Reading an antibody interface, swap by swap

The target is a galectin from Enterobacterales, possibly a single domain of it.

Target sequence: MNFINCIHNKFLEQLFPKGLQEPVLLGQLGLDLADRASINIHVTQKPAIEINKWGVWGEDYNIIVIKLIGQFLSKIDVINWQCVDFCFLEFSQEDDIIQLNFNGNAWSVKIELRSLTFQGCDVYIK

Starting antibody Fv, with each chain numbered sequentially: VH: QVQLVQSGAEVKKPGASVKVSCKASGYTFTSYSINWMRQAPGQGLEWMGWIFAGSGNTTYADKFQGRVTFTLDTSISTAYMELSRLRSDDTAVYYCARTNNWNAILDYWGQGTLVTVSS VL: DVVMTQSPLSLPVTLGQPASISCRSSQSLLAGKGHNYLHWYLQKPGQSPQLLIYLASNRASGVPDRFSGSGSGTDFTLKISRVEAEDVGVYYCMQALKLPLTFGQGTKLEIK

Backbone model:
Amino acid sequence: MNFINCIHNKFLEQLFPKGLQEPVLLGQLGLDLADRASINIHVTQKPAIEINKWGVWGEDYNIIVIKLIGQFLSKIDVINWQCVDFCFLEFSQEDDIIQLNFNGNAWSVKIELRSLTFQGCDVYIK
Amino acid sequence: QVQLVQSGAEVKKPGASVKVSCKASGYTFTSYSINWMRQAPGQGLEWMGWIFAGSGNTTYADKFQGRVTFTLDTSISTAYMELSRLRSDDTAVYYCARTNNWNAILDYWGQGTLVTVSS
Amino acid sequence: DVVMTQSPLSLPVTLGQPASISCRSSQSLLAGKGHNYLHWYLQKPGQSPQLLIYLASNRASGVPDRFSGSGSGTDFTLKISRVEAEDVGVYYCMQALKLPLTFGQGTKLEIK
């Protein structure tokens, strides 16, 4: 039902059992081979579990970067990338098609693809 | 010109259900979420949840989970809120409002729909 | 849930005088690229709420410049520099950082 469940990864489900409930930042969008993209989503939401190697939330890190690879990219629309900011992620999954929509004032990023694969997390403090 | 027009007032008995409509015009319906709030007589505002019109994905406030259902008819740019197993304390004005899809700004509101639950 | 606390809950004001409404959140609303996820709404008598201020300090379209918002983190203020008769109603703050979205209790502004 939520975006985290759409990825089918148990570690992410433990981090965010109710999904993403705060605005997120599409921090990196990398285009590789014609049908593949790297999609890195920065979240400021506190995880539900402690991860020892990340340290203490709020002291050692306060941002988690969810790194994803999208495959079978069929549509990508980017308007005013330089204006990309935090937003509530809108997504859908119907008939093997995943649609991701990041929208804000005078900008948008819309991505359509068939699979998302979790690659890992990075953490940092800002 | 963005406009949200809601269905008319309803009188219901305890245990019944009510379905309120919210017809949108003046913008691309599928690019925004529709939020539902309620306001009991003389009381403050309470968020019930939202539905993204582009996908039908819903989020319900925990208090209403299991009793409320949001649906859409995108062919007529209309959102619906159905509240079941009504109680007297569900008597309220119910509002729909559009979210700007970033920062959760409720920039345009419907006129409100009074739902009265009485025995 | 993030709890939003407004004060005062009742605000009688003399026409033409300034008014100030406080809103406090149980958690910081400063996040993202330095945005404060706090919006203000006015519900005039018999009407739906209307957006006044978004992201703590930005006036919505058509809102007079006598309205201003300020604050950061957990403490926010809405100010009206000179109250007019049309400003009567109930003012609500709302946090927009974490679901569920939550409102303050409301501040009823009246001309005394």

All structures and binding effects described here, however plausible, are computed predictions rather than measurements.

What happens when light A31L puts a longer hydrophobic side chain into CDR-L1? The swap is predicted to strengthen binding greatly. Light Ala31 has no lasting contact with the target, whereas leucine reaches target Pro23, Thr44 and Phe86, probably covering a largely nonpolar patch that alanine leaves open. Hydrogen bonds also appear from heavy Asn101 to target Glu90 and from light Lys33 to the backbone of target Gln82. This mutant becomes the parent sequence, the best design so far and the basis for comparison.

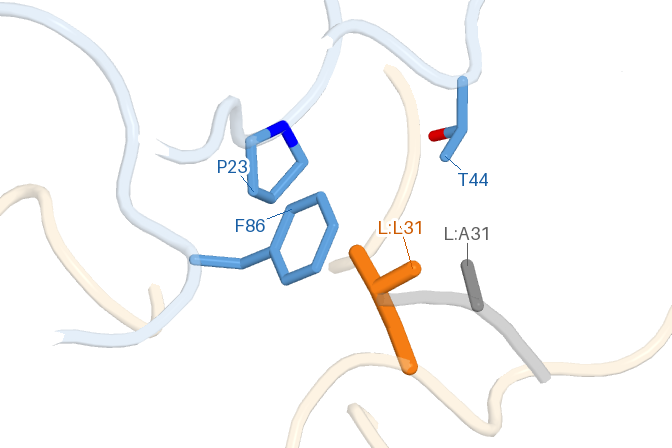
Light A31L beside target Pro23, Thr44 and Phe86, with the old side chain in gray, the new one in orange and target residues in blue. The close-ups each come from a single predicted structure, whose polar contacts are dashed; the description keeps to bonds found in a majority of the models.

How does heavy N101G + light Y37V fare, with smaller residues in CDR-H3 and CDR-L1? The pair is predicted to be very harmful and is dropped. In the parent sequence, heavy Asn101 forms a backbone-to-backbone hydrogen bond with target Phe88 and both touches and hydrogen-bonds to target Glu90, while light Tyr37 rests on target Pro23. The mutant cannot be placed reliably on the target. Glycine may loosen its loop and valine may fall short of the proline, but neither swap can be blamed alone.

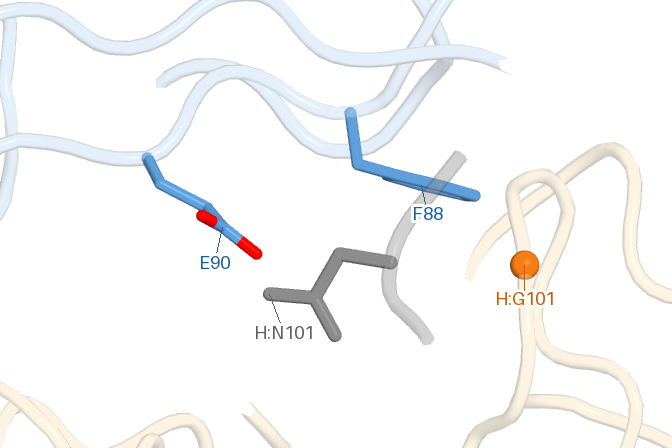
Heavy N101G near target Phe88 and Glu90, with the mutant laid onto the earlier design's pose.

What about heavy N57F, an aromatic ring in place of an amide in CDR-H2? It is predicted to weaken binding, so asparagine stays. Both residues lie against target Phe91, but only asparagine hydrogen-bonds to its backbone, and extra nonpolar surface seems a poor substitute. The backbone bond between heavy Asn101 and target Phe88 also disappears.

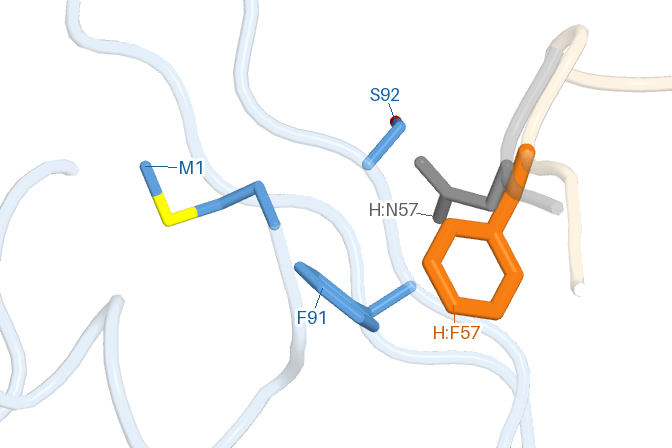
Heavy N57F with target Met1, Phe91 and Ser92.

What follows from light K33R, which exchanges one positive side chain for another? Predicted binding is about the same, and lysine is retained. Arginine preserves the contacts with target Gln82 and Asp85, adds a hydrogen bond to the backbone of target Val84 and leans on target Cys83. A longer list of contacts need not mean a better design, perhaps because exposed polar groups bond just as readily with water.

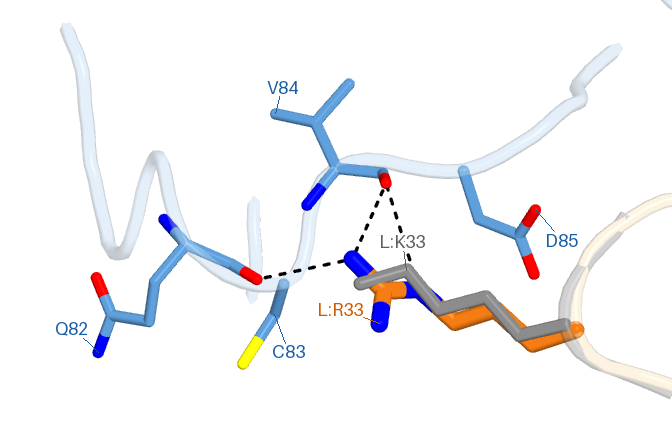
Light K33R with target Gln82, Cys83, Val84 and Asp85.

How does the interface respond to light L101F in CDR-L3? This swap is predicted to be helpful and joins the parent sequence. Leucine makes no consistent contact here, but phenylalanine reaches target Phe88. The likely benefit is that the larger ring helps bury an aromatic side chain on a target loop.

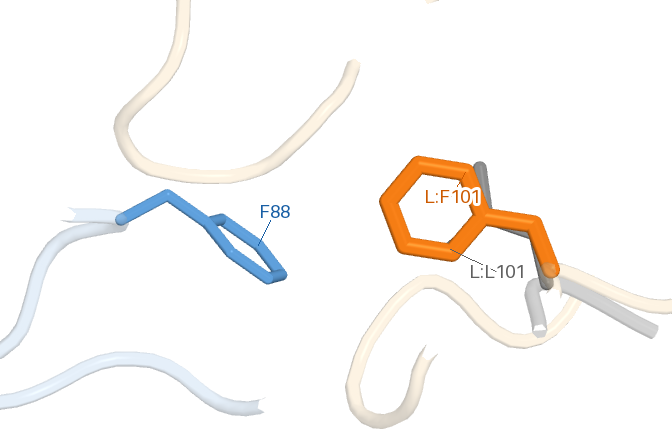
Light L101F with target Phe88.

What does trimming a CDR-H3 side chain with heavy I105A do? It is predicted to be harmless but brings no clear gain, so the parent sequence stands. Neither isoleucine nor alanine steadily touches the target. Nearby, heavy Asn101 settles against target Phe88 while heavy Trp102 loses touch with target Cys87 and Asn103, shifts that apparently cancel or matter little.

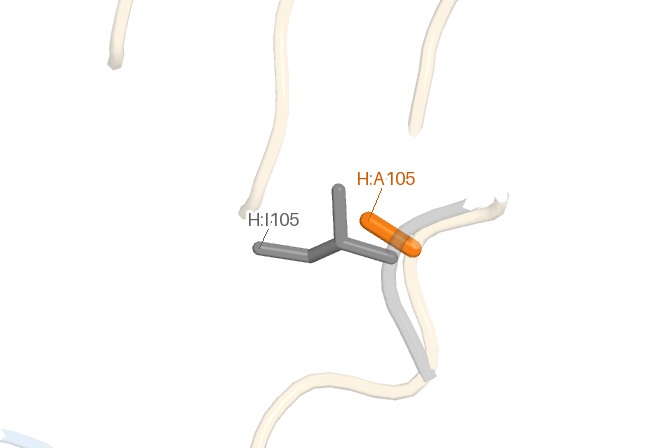
Heavy I105A, with no target residue close enough to be drawn.

What if heavy W50Y exchanges one aromatic residue for another in CDR-H2? The swap is predicted to weaken binding sharply and is not kept. Tryptophan lies against target Phe88, whereas the smaller tyrosine finds no steady partner, which suggests that the reach of the double ring matters. Elsewhere, heavy Asn101 loses its hydrogen bond to target Glu90, and light Tyr37 gains one to the backbone of target Phe86.

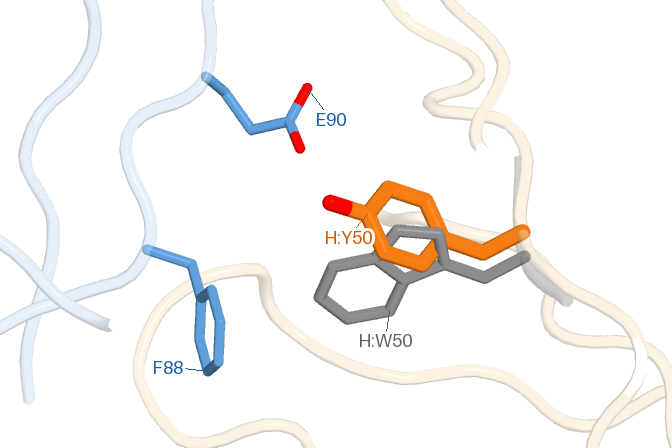
Heavy W50Y with target Phe88 and Glu90.

And the same exchange in CDR-H3, heavy W102Y? Here it is predicted to be neutral, and the parent sequence keeps tryptophan. Tyrosine covers the same target residues, Cys87, Asn103, Gly104 and Asn105, so a single flat ring appears sufficient for this surface. The cost of a swap depends on its surroundings.

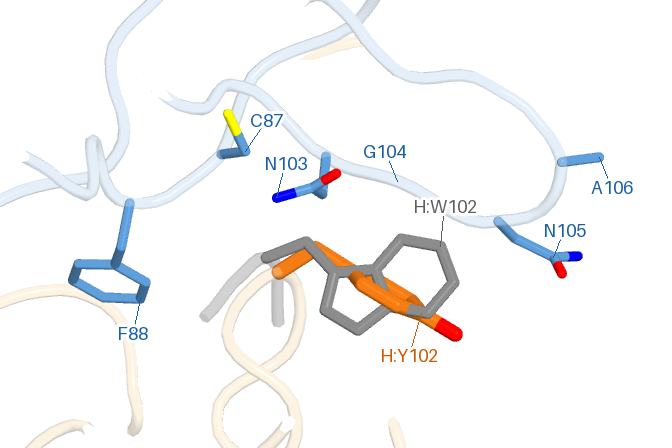
Heavy W102Y with target Cys87, Phe88 and Asn103 through Ala106.

What comes of adding a negative charge to CDR-L1 with light G32E? Predicted binding hardly moves, and glycine stays. Glycine only grazes target Asp85 and Phe86, while glutamate rests on Phe86 and forms a salt bridge with target Lys126. Heavy Asn101, meanwhile, loses its hydrogen bond to target Glu90. That loss, or the cost of drawing a charge out of water, may offset the new bridge.

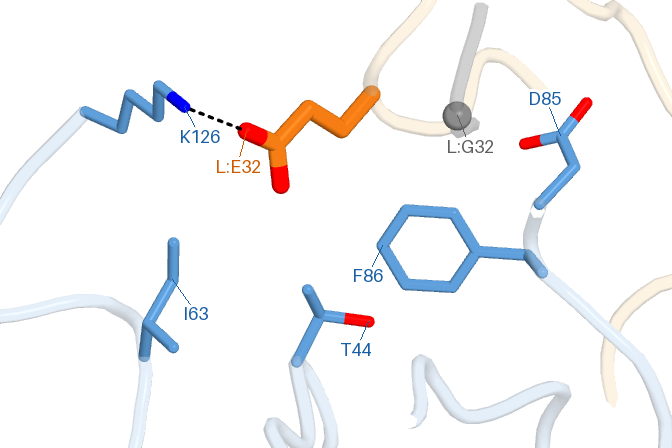
Light G32E with target Thr44, Ile63, Asp85, Phe86 and Lys126.

How does heavy F52L, which removes a ring from CDR-H2, compare? It is predicted to leave binding much as it is and is not carried forward. Leucine sits against target Glu90 just as phenylalanine does, so this contact seems to need some bulk without requiring an aromatic ring.

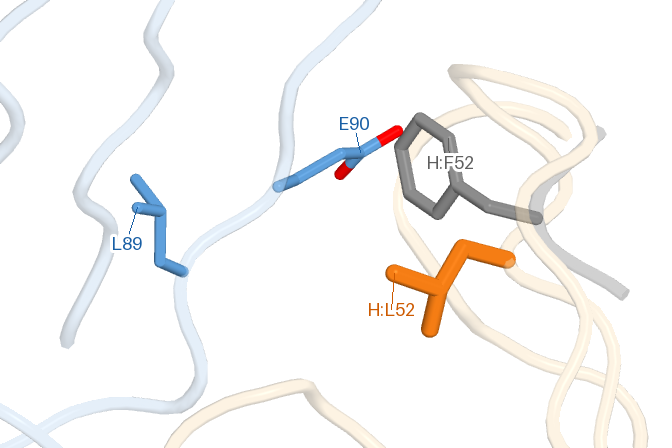
Heavy F52L with target Leu89 and Glu90.

What happens when light L99Y adds a ring to CDR-L3? The predicted effect is neutral, leaving the parent sequence unchanged. Both residues touch target Gln21 and form a backbone-to-backbone hydrogen bond with it, an interaction that different side chains can support. Tyrosine also reaches target Phe88, but heavy Asn101 loses its backbone bond to that residue, possibly an even trade.

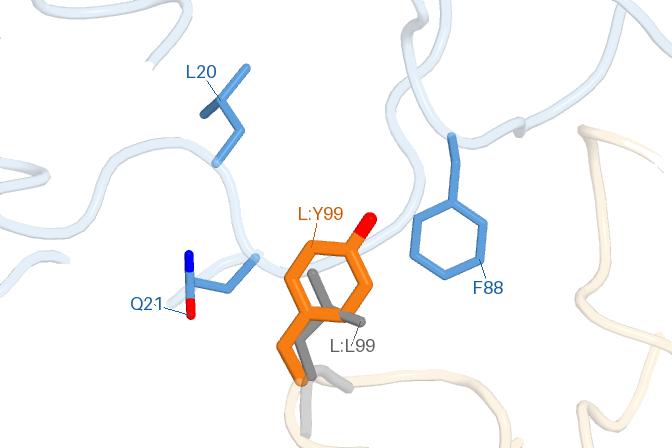
Light L99Y with target Leu20, Gln21 and Phe88.

What of heavy S55N, a somewhat larger polar residue in CDR-H2? It is predicted to be very harmful, so serine remains. Serine hydrogen-bonds to target Glu90, whereas asparagine bonds to the backbone of target Phe91 and touches target Ser92. These contacts do not explain the drop, since serine makes the same ones as asparagine in the starting design. The site may simply favor a small residue.

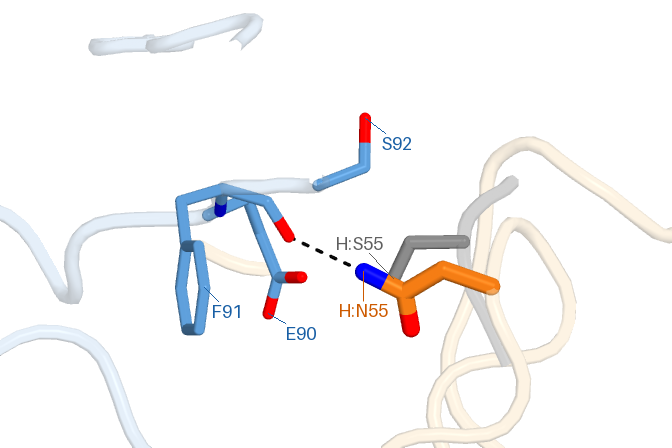
Heavy S55N with target Glu90, Phe91 and Ser92.

How do neighboring CDR-H3 swaps behave in heavy A104P + I105A? Together they are predicted to strengthen binding, and both enter the parent sequence. Heavy Ala104 only brushes target Phe88, but proline nestles against it, while position 105 stays out of contact. Heavy Ser55 gains a hydrogen bond to the backbone of target Phe91, and heavy Trp102 leaves target Cys87. Because I105A alone is neutral, proline probably supplies the gain, through closer packing or a stiffer loop, though the swaps may cooperate.

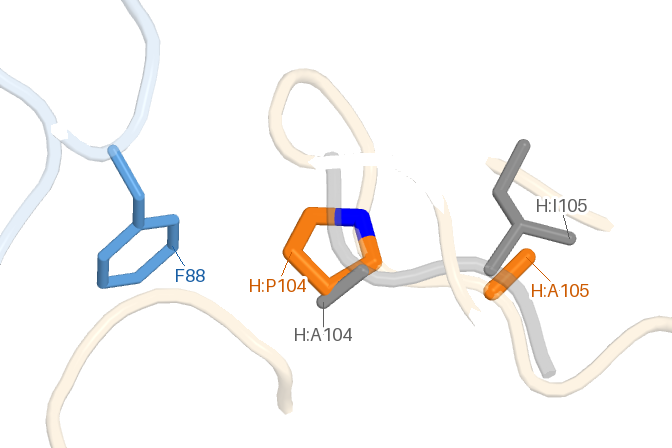
Heavy A104P + I105A with target Phe88.

What does heavy N101E do by replacing a neutral amide with a longer, charged side chain? It is predicted to weaken binding severely and is discarded. The backbone bond to target Phe88 survives, although heavy Ser55 loses its bond to target Phe91. A plausible cause is repulsion between the new glutamate and nearby target Glu90.

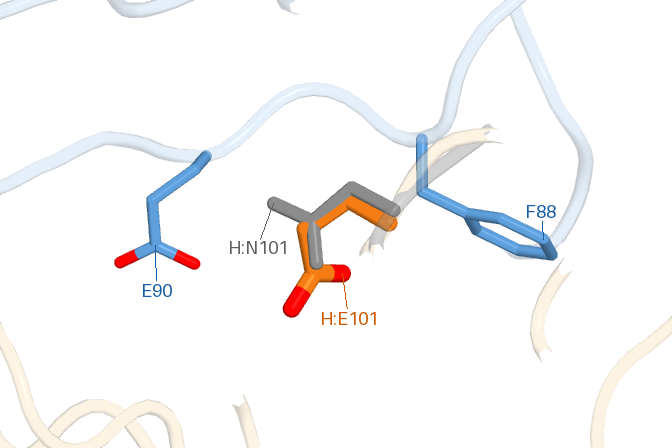
Heavy N101E with target Phe88 and Glu90.

What if heavy W102Q places a flexible polar side chain in CDR-H3? This mutant is predicted to bind far more weakly, and tryptophan stays. Glutamine still touches target Gly104 and Asn105 but misses Asn103. Target Phe88 loses both its backbone bond with heavy Asn101 and its contact with heavy Pro104, while light Tyr37 gains a bond to the backbone of target Phe86. Since tyrosine is tolerated here, an aromatic face may be what seats the loop.

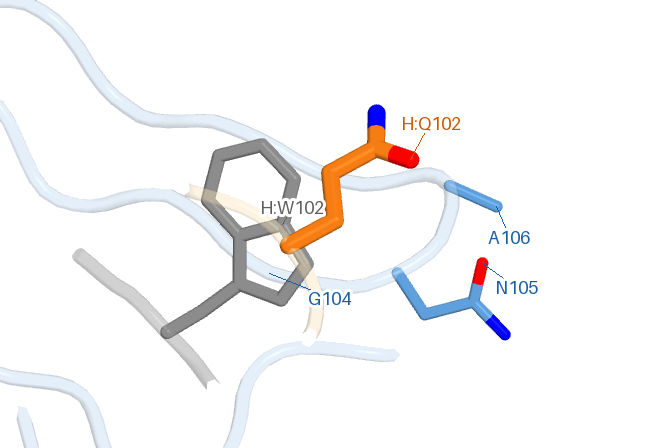
Heavy W102Q near target Gly104, Asn105 and Ala106, with the old binder laid onto the new pose.

How does light Y37E + F101V, altering both CDR-L1 and CDR-L3, turn out? The combination is predicted to be very harmful, and the parent sequence is kept. Light Tyr37 ordinarily covers target Pro23, and light Phe101 meets target Phe88. No trustworthy arrangement of the complex emerges for the mutant, so its contacts are unknown. Losing the rings probably strips away nonpolar packing, but each swap's share cannot be separated.

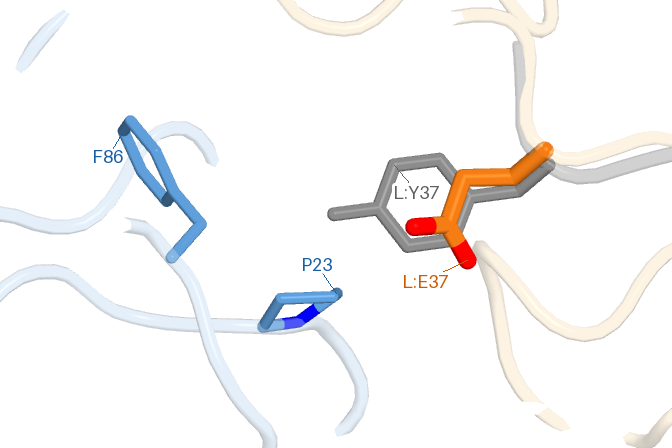
Light Y37E near target Pro23 and Phe86, with the mutant laid onto the earlier design's pose.

The best design in the series carries light A31L + L101F and heavy A104P + I105A. It is predicted to bind far more strongly than the starting design, and its interface is modelled with confidence.

Final sequence: VH: QVQLVQSGAEVKKPGASVKVSCKASGYTFTSYSINWMRQAPGQGLEWMGWIFAGSGNTTYADKFQGRVTFTLDTSISTAYMELSRLRSDDTAVYYCARTNNWNPALDYWGQGTLVTVSS VL: DVVMTQSPLSLPVTLGQPASISCRSSQSLLLGKGHNYLHWYLQKPGQSPQLLIYLASNRASGVPDRFSGSGSGTDFTLKISRVEAEDVGVYYCMQALKLPFTFGQGTKLEIK

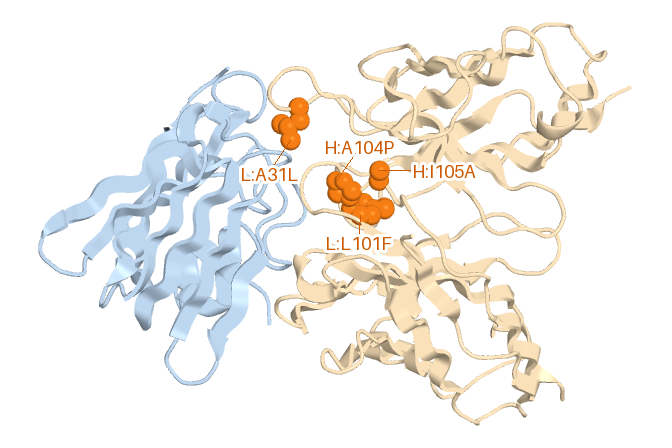
The whole final complex, with the target in pale blue, the binder in pale orange and side chains that differ from the start as orange spheres.

The predictions favor a binder that surrounds target Phe88 with nonpolar side chains, notably heavy Trp50, heavy Pro104 and light Phe101. They also favor light Leu31 on the patch formed by target Pro23, Thr44 and Phe86, and an aromatic ring, tryptophan or tyrosine, at heavy 102 against target Asn103 through Asn105. Along target Phe88 through Ser92, they prefer compact, uncharged polar residues: heavy Ser55, Asn57 and Asn101. The modelled interface also includes a backbone bond from light Leu99 to target Gln21, and salt bridges, untested by any swap, from heavy Asp62 to target Lys18 and from light Lys98 to target Glu22.

The predictions argue against a smaller ring at heavy 50, a larger residue at heavy 55, a nonpolar ring at heavy 57, a negative charge at heavy 101 and loss of the ring at heavy 102. Keeping light Tyr37 looks prudent, although it is only ever changed alongside another residue. Light 32, 33 and 99 and heavy 52 and 105 tolerate the swaps tried, but none of those alone brings a predicted gain.